# Mutating a minibinder against a DUF1871 domain-containing protein

The target was a DUF1871 domain-containing protein from Bacillales.

Target sequence: MNTTNQIVTRVINDWDPIGLLAGGAPENEYDIEINEIVEKCIMCENETDLARQIYKVFYEKMGIKLNQLTCLKHAFNIIEQTDE

Starting binder sequence: DFELLSEEDEEDIEFLLDIISEEDFDEFEEVVLAEYGENENVQEMLRFVRSLFKRKIAKKKAKGKKLPSPLSSKHAKLVIKNLSKFAAKVANQ

Predicted complex (target, then binder):
Amino acid sequence: MNTTNQIVTRVINDWDPIGLLAGGAPENEYDIEINEIVEKCIMCENETDLARQIYKVFYEKMGIKLNQLTCLKHAFNIIEQTDE
Amino acid sequence: DFELLSEEDEEDIEFLLDIISEEDFDEFEEVVLAEYGENENVQEMLRFVRSLFKRKIAKKKAKGKKLPSPLSSKHAKLVIKNLSKFAAKVANQ
Repeated sequence: MNTTNQIVTRVINDWDPIGLLAGGAPENEYDIEINEIVEKCIMCENETDLARQIYKVFYEKMGIKLNQLTCLKHAFNIIEQTDE
Repeated sequence: DFELLSEEDEEDIEFLLDIISEEDFDEFEEVVLAEYGENENVQEMLRFVRSLFKRKIAKKKAKGKKLPSPLSSKHAKLVIKNLSKFAAKVANQ
């Protein structure tokens, strides 16, 4: 039972791209970004499109420029799990 | 402007081109030419994508930014796989 939201939540929280969870933030700290990524994921055709959306969401919401290769790796993981 | 690809496709290509070195780009071209080398649309796409890549490299040099180092074999395969999807799309036109 792995919805797209559950998969994105796990990938983002395990990644902890800014270290907020490691720093003591609650488990739902990234939920705003996750929800937006999930909404955009419905419209994504491939890993690159999703990677670009992850990058944009964190840049727009938090002002953080994530590593683009890391975004691509996590987008691949998300799509691979959703295809299962 | 390359008419066989959408604006979203071009944005995705530019995202991937930000990640790779010149060596990675050469590998991408070799992979695509091995599969689609006789397809005129793919040849045109490669010329377009090469021009985008050269422009990005020139901009990075002008801004004093460090150019990407060659990717590991694993990461190069991931990026090249994603870039090569555009060749397949163009070849089906």

All structures and binding effects described here were predicted by computation, and none was measured.

1. The first variant changed the binder's isoleucine 19 to phenylalanine, and predicted affinity fell sharply. In the starting design, Ile19 on helix 1 lay against the target's Gln68 and Leu69. The variant could not be placed reliably on the target, so its contacts were unknown, but a rigid aromatic ring may have been too bulky for a space that suited isoleucine. The starting design remained the baseline, the design on which the next mutation was made and against which it was judged.

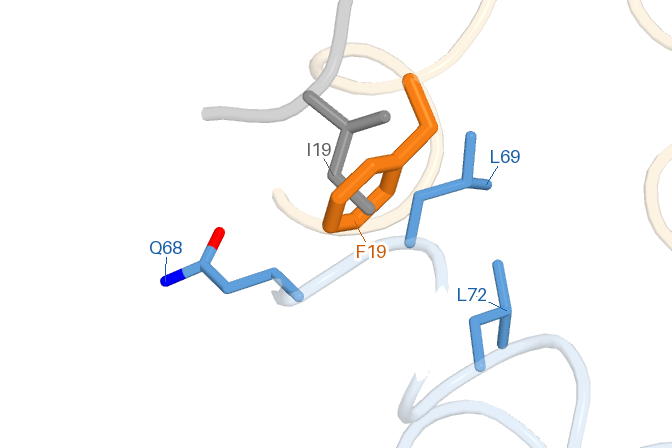
Binder isoleucine 19 (gray) to phenylalanine (orange), with the target's Gln68, Leu69 and Leu72 in blue. Here and below, any dashes link polar atoms that lie close in one sampled model; a bond that most other predictions lack is treated as absent in the text.

2. Mutating aspartate 12 to glutamate, also in binder helix 1, was predicted to impair binding. Asp12 had rested against the target's Thr48 and Asp49 and formed a salt bridge with its Arg52, despite the like charge on Asp49. No dependable model of the new complex emerged. Because glutamate keeps the charge and adds a methylene group, extra length was the likely problem. Asp12 was retained.

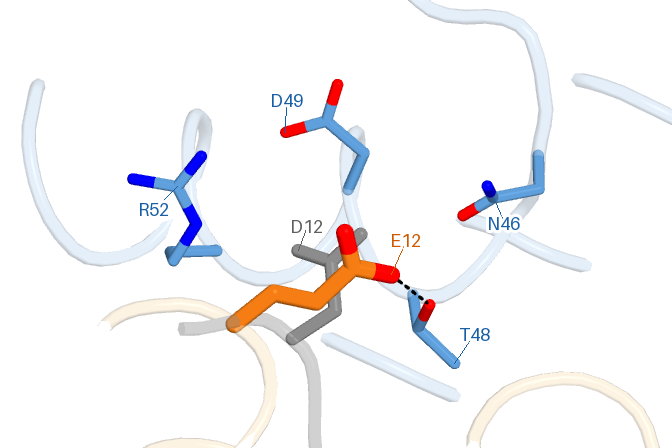
Aspartate 12 to glutamate, with the target's Asn46, Thr48, Asp49 and Arg52.

3. With valine 79 changed to alanine in binder helix 4, computed binding went down steeply. Val79 had only grazed the target's Leu69 and Leu72, and the variant's position on the target was uncertain, so the contacts did not explain a loss this large. Valine may have supported the binder's own helix packing. The baseline stayed as it was.

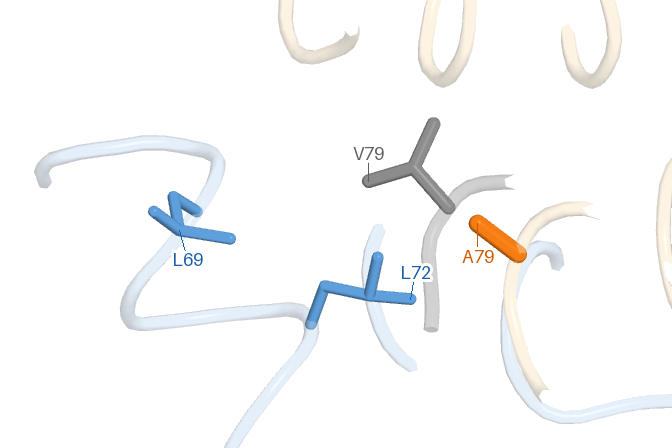
Valine 79 to alanine, shown with Leu69 and Leu72 of the target.

4. Changing lysine 81 to arginine in binder helix 4 left predicted affinity about the same. Lysine had made a salt bridge with the target's Glu47, and arginine made it too. Either long, positive side chain appeared able to serve, and the mutation was not carried forward.

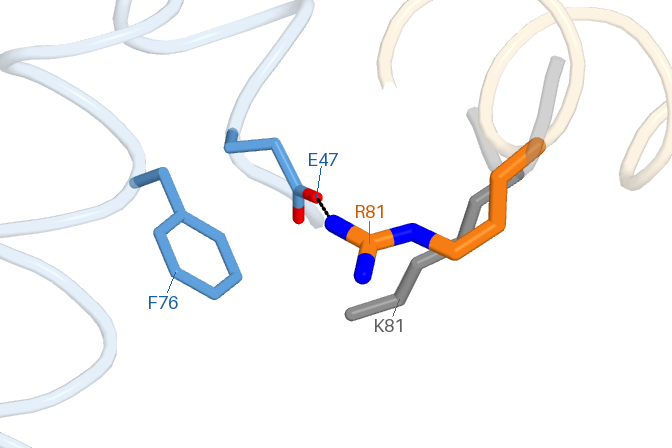
Lysine 81 to arginine, with the target's Glu47 and Phe76.

5. The mutation of asparagine 82 to alanine, in binder helix 4, was predicted to improve binding greatly. Asn82 had formed a hydrogen bond with the target's Thr48. Alanine gave that up and settled against the target's Phe76, as did the neighboring binder residue Lys81. A small nonpolar side chain probably let the helix fit more snugly against the aromatic ring, which seemed to be worth more than the hydrogen bond. This variant became the baseline.

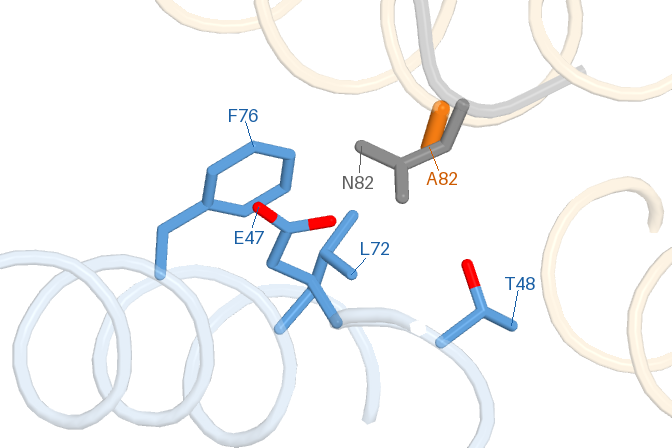
Asparagine 82 to alanine, with the target's Glu47, Thr48, Leu72 and Phe76.

6. At the same binder position, alanine 82 to leucine caused a large fall in predicted affinity. Leucine reached the target's Leu72 as well as Phe76, but contacts shifted elsewhere. Binder Glu8 lost its salt bridge with target Arg52, binder Leu16 left target Leu72, and the positively charged Lys65 residues of the two chains came close. Binder His75 gained contact with target Lys73, and binder Asp9 moved away from the like charge of target Glu45, apparently too little to compensate. The larger side chain probably pushed the binder out of its previous fit, and Ala82 was kept.

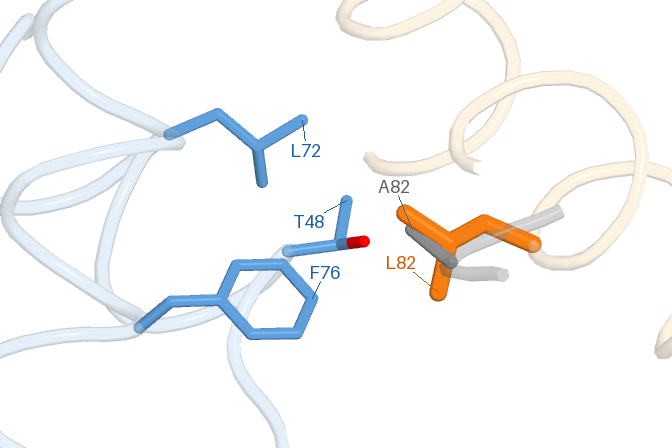
Alanine 82 to leucine, shown with Thr48, Leu72 and Phe76 of the target.

7. When histidine 75 was changed to aspartate in binder helix 4, predicted affinity rose. His75 had leaned on the target's Leu69. Aspartate preserved that contact and added a salt bridge with the target's Lys73. A negative charge likely complemented the lysine better than a mostly neutral histidine could. Asp75 joined Ala82 in the baseline.

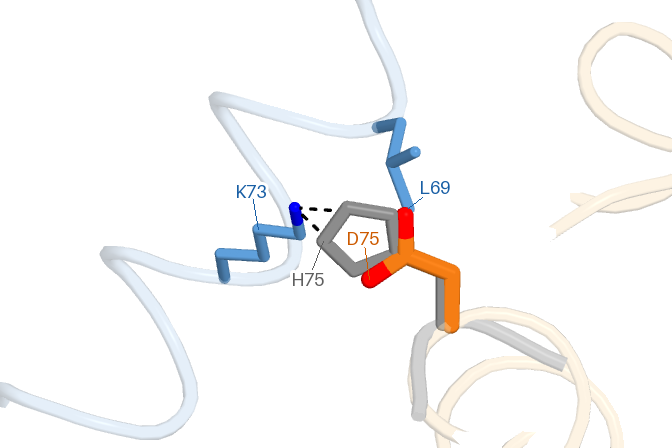
Histidine 75 to aspartate, with the target's Leu69 and Lys73.

8. Mutating leucine 78 to proline in binder helix 4 sent computed binding down. Leu78 had nestled among the target's Leu72, Lys73 and Phe76, whereas proline reached only Phe76. The lost nonpolar packing probably mattered, and proline may also have strained the helix, since it lacks the backbone amide hydrogen used in helical hydrogen bonds. Leu78 stayed.

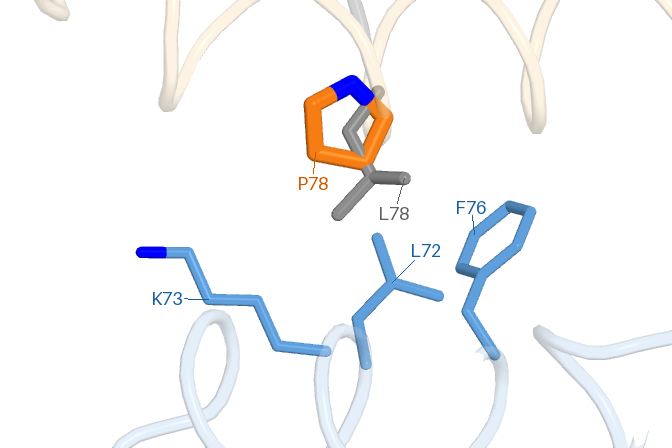
Leucine 78 to proline, with the target's Leu72, Lys73 and Phe76.

9. Glutamate 27 to leucine, in binder helix 2, made no appreciable difference to computed binding. Neither side chain held a lasting contact with the target, so the added hydrophobic surface presumably had nothing there to bury itself against. The baseline was unchanged.

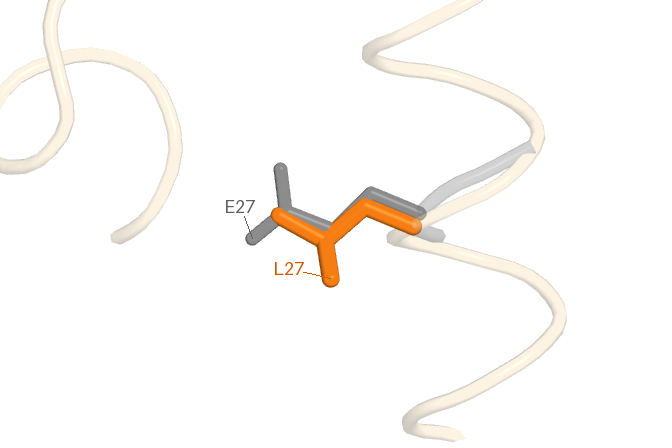
Glutamate 27 to leucine, with no target residue near enough to be drawn.

10. Changing aspartate 18 to leucine in binder helix 1 was predicted to impair binding. Asp18 had both lain against the target's Gln68 and formed a hydrogen bond with it. Leucine, whose side chain cannot make such a bond, merely brushed Gln68, and binder Glu11 also lost its packing against target Arg52. The glutamine's amide seemed to favor a polar partner at this position, and the mutation was dropped.

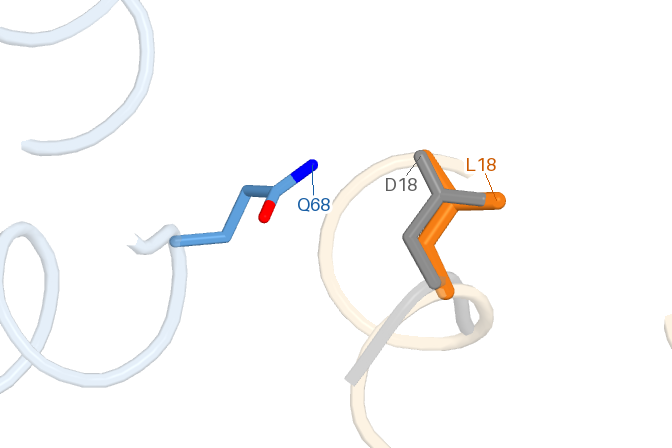
Aspartate 18 to leucine, shown with Gln68 of the target.

11. With aspartate 12 mutated to asparagine in binder helix 1, predicted affinity held about level. Asparagine still rested on the target's Thr48 and Asp49, while a hydrogen bond replaced the salt bridge to its Arg52. Binder Phe15 also gained contact with target Thr48. Removing the charge may have traded attraction to Arg52 for relief from repulsion by Asp49, with little net effect. The baseline kept Asp12.

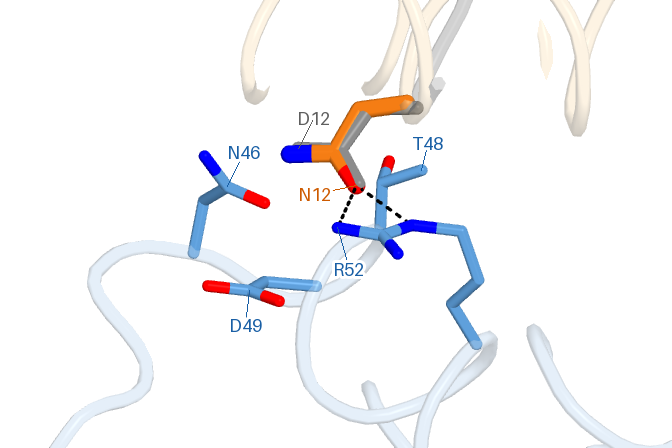
Aspartate 12 to asparagine, with the target's Asn46, Thr48, Asp49 and Arg52.

12. Phenylalanine 15 to glutamine, in binder helix 1, drove computed binding far down. The ring of Phe15 had sat against the target's Ala51, Arg52, Tyr55 and Gln68, spanning neighboring helices. The variant yielded no trustworthy bound arrangement to compare. A flexible, polar side chain was probably a poor substitute for that broad nonpolar face, and Phe15 was retained.

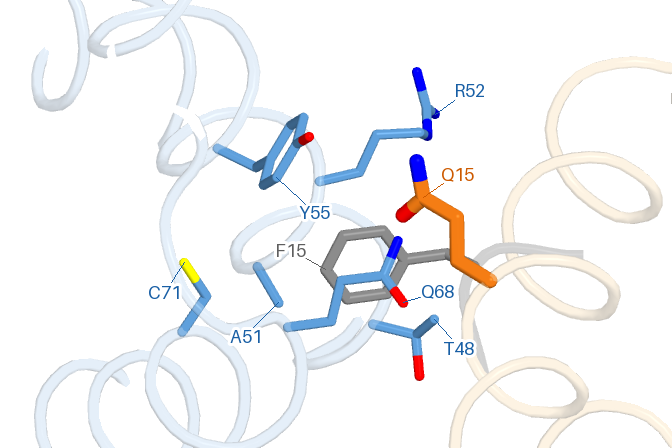
Phenylalanine 15 to glutamine, with the target's Thr48, Ala51, Arg52, Tyr55, Gln68 and Cys71.

13. Mutating serine 69 to lysine, in a binder loop, had essentially no effect on predicted affinity. Neither residue engaged the target consistently, which suggested that the new positive charge found no partner there. The variant was set aside.

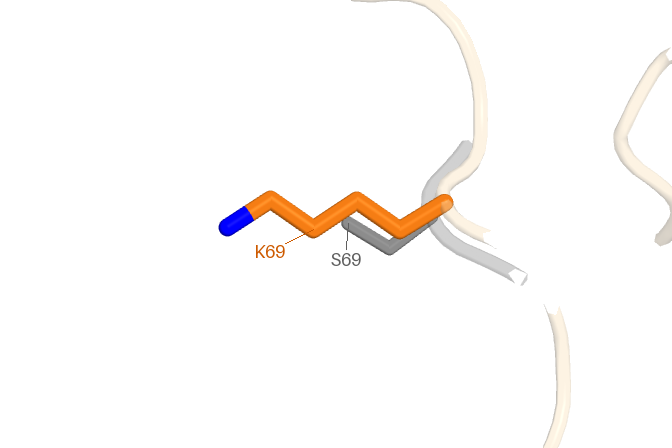
Serine 69 to lysine, with no target residue close enough to appear.

14. After lysine 85 was changed to tyrosine in binder helix 4, computed binding went up. Lys85 had formed a salt bridge with the target's Glu47, while tyrosine lay against Asn46 in a target loop. Elsewhere, binder Ala82 gained contact with target Leu72, and binder Lys89 formed a salt bridge with target Glu45. The ring's packing and these adjustments along the helix together appeared to outweigh the lost charge pair. Tyr85 entered the baseline alongside Asp75 and Ala82.

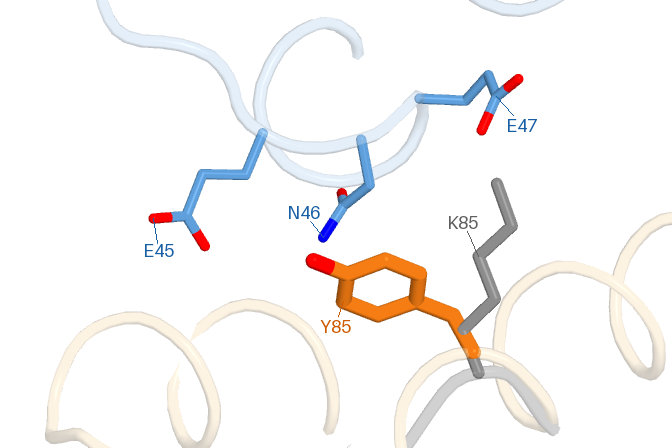
Lysine 85 to tyrosine, with the target's Glu45, Asn46 and Glu47.

15. The mutation of phenylalanine 15 to leucine in binder helix 1 was predicted to impair binding severely. Leucine still touched the target's Arg52 and Gln68 but no longer reached Ala51 or Tyr55, and binder Asp18 lost its hydrogen bond to target Gln68. Taken with the glutamine variant, this suggested that hydrophobicity alone was insufficient and that the ring's size and flat shape mattered. Phe15 stayed in place.

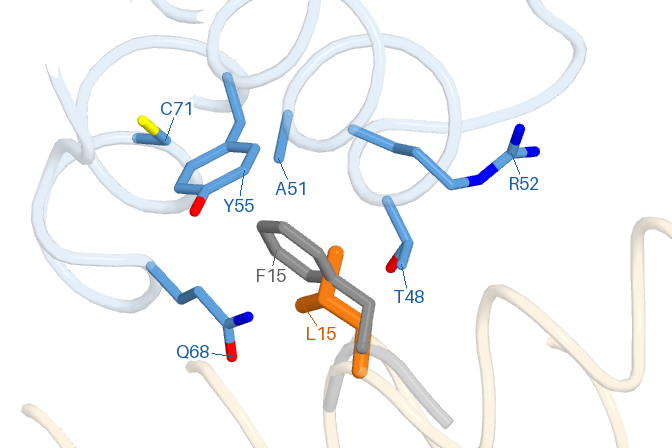
Phenylalanine 15 to leucine, with the target's Thr48, Ala51, Arg52, Tyr55, Gln68 and Cys71.

16. Changing aspartate 12 to serine in binder helix 1 left computed binding roughly where it was. Serine stayed against the target's Thr48 and made hydrogen bonds with its Asp49 and Arg52, in place of aspartate's repulsion and salt bridge. With asparagine also tolerated and glutamate unfavorable, a short polar side chain seemed more important here than charge. The mutation was not adopted.

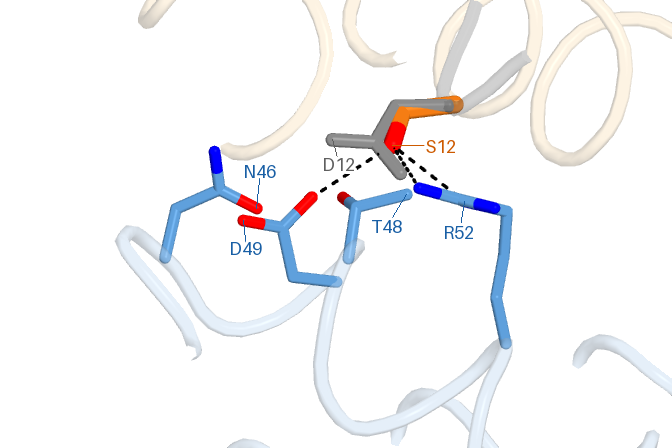
Aspartate 12 to serine, with the target's Asn46, Thr48, Asp49 and Arg52.

17. When glutamate 8 was mutated to isoleucine in binder helix 1, predicted affinity fell a long way. In the baseline, Glu8 had only skimmed the target's Arg52, and isoleucine made no persistent target contact. Binder Asp18 lost its hydrogen bond to target Gln68, and binder Asp9 moved away from the like charge of target Glu45. These changes hinted at a shift of helix 1, although the contacts at position 8 did not account for the size of the loss. Glu8 was kept.

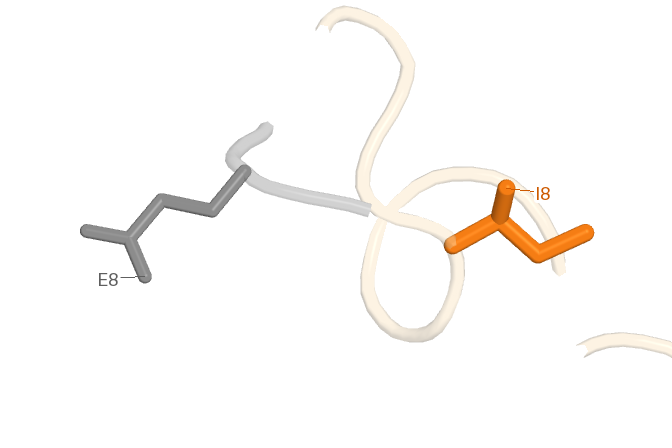
Glutamate 8 to isoleucine, with the old binder overlaid on the new pose and no target residue near enough to be drawn.

The best design overall was variant 14, which combined histidine 75 to aspartate, asparagine 82 to alanine and lysine 85 to tyrosine. Its predicted affinity was far higher than that of the starting design, and its interface was modelled with confidence.

Final binder sequence: DFELLSEEDEEDIEFLLDIISEEDFDEFEEVVLAEYGENENVQEMLRFVRSLFKRKIAKKKAKGKKLPSPLSSKDAKLVIKALSYFAAKVANQ

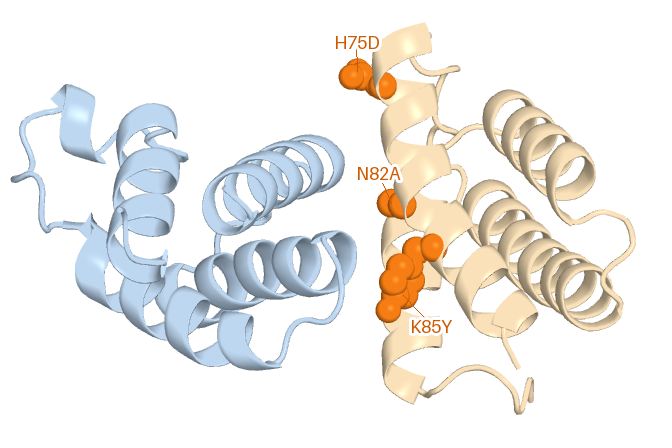
The whole final complex, with the target in pale blue, the binder in pale orange and the side chains that differ from the start as orange spheres.

The predictions favored a binder that met this target with helices 1 and 4. On helix 1, they favored an aromatic Phe15 against the target's Ala51, Arg52, Tyr55 and Gln68, with an aliphatic Ile19 beside it and a polar Asp18 to bond with target Gln68. Binder position 12 suited a short polar residue, whether aspartate, asparagine or serine, and position 8 fared much better with glutamate than with isoleucine. Binder Glu11 paired with target Arg52, and binder Leu16 lay on target Thr48 and Leu72, though neither was varied.

On helix 4, the predictions favored Leu78 and a small Ala82 over the target's nonpolar Leu72 and Phe76, with binder Val79 preserved. Around that patch, they favored an acidic Asp75 facing target Lys73 and an aromatic Tyr85 against target Asn46, accompanied by binder Lys89 pairing with target Glu45. They weighed against extra bulk or length at binder positions 12, 19 and 82, losing the ring at 15, leucine at 18, proline at 78 and trimming the side chain at 79. Mutations away from the interface, at binder positions 27 and 69, offered no predicted benefit.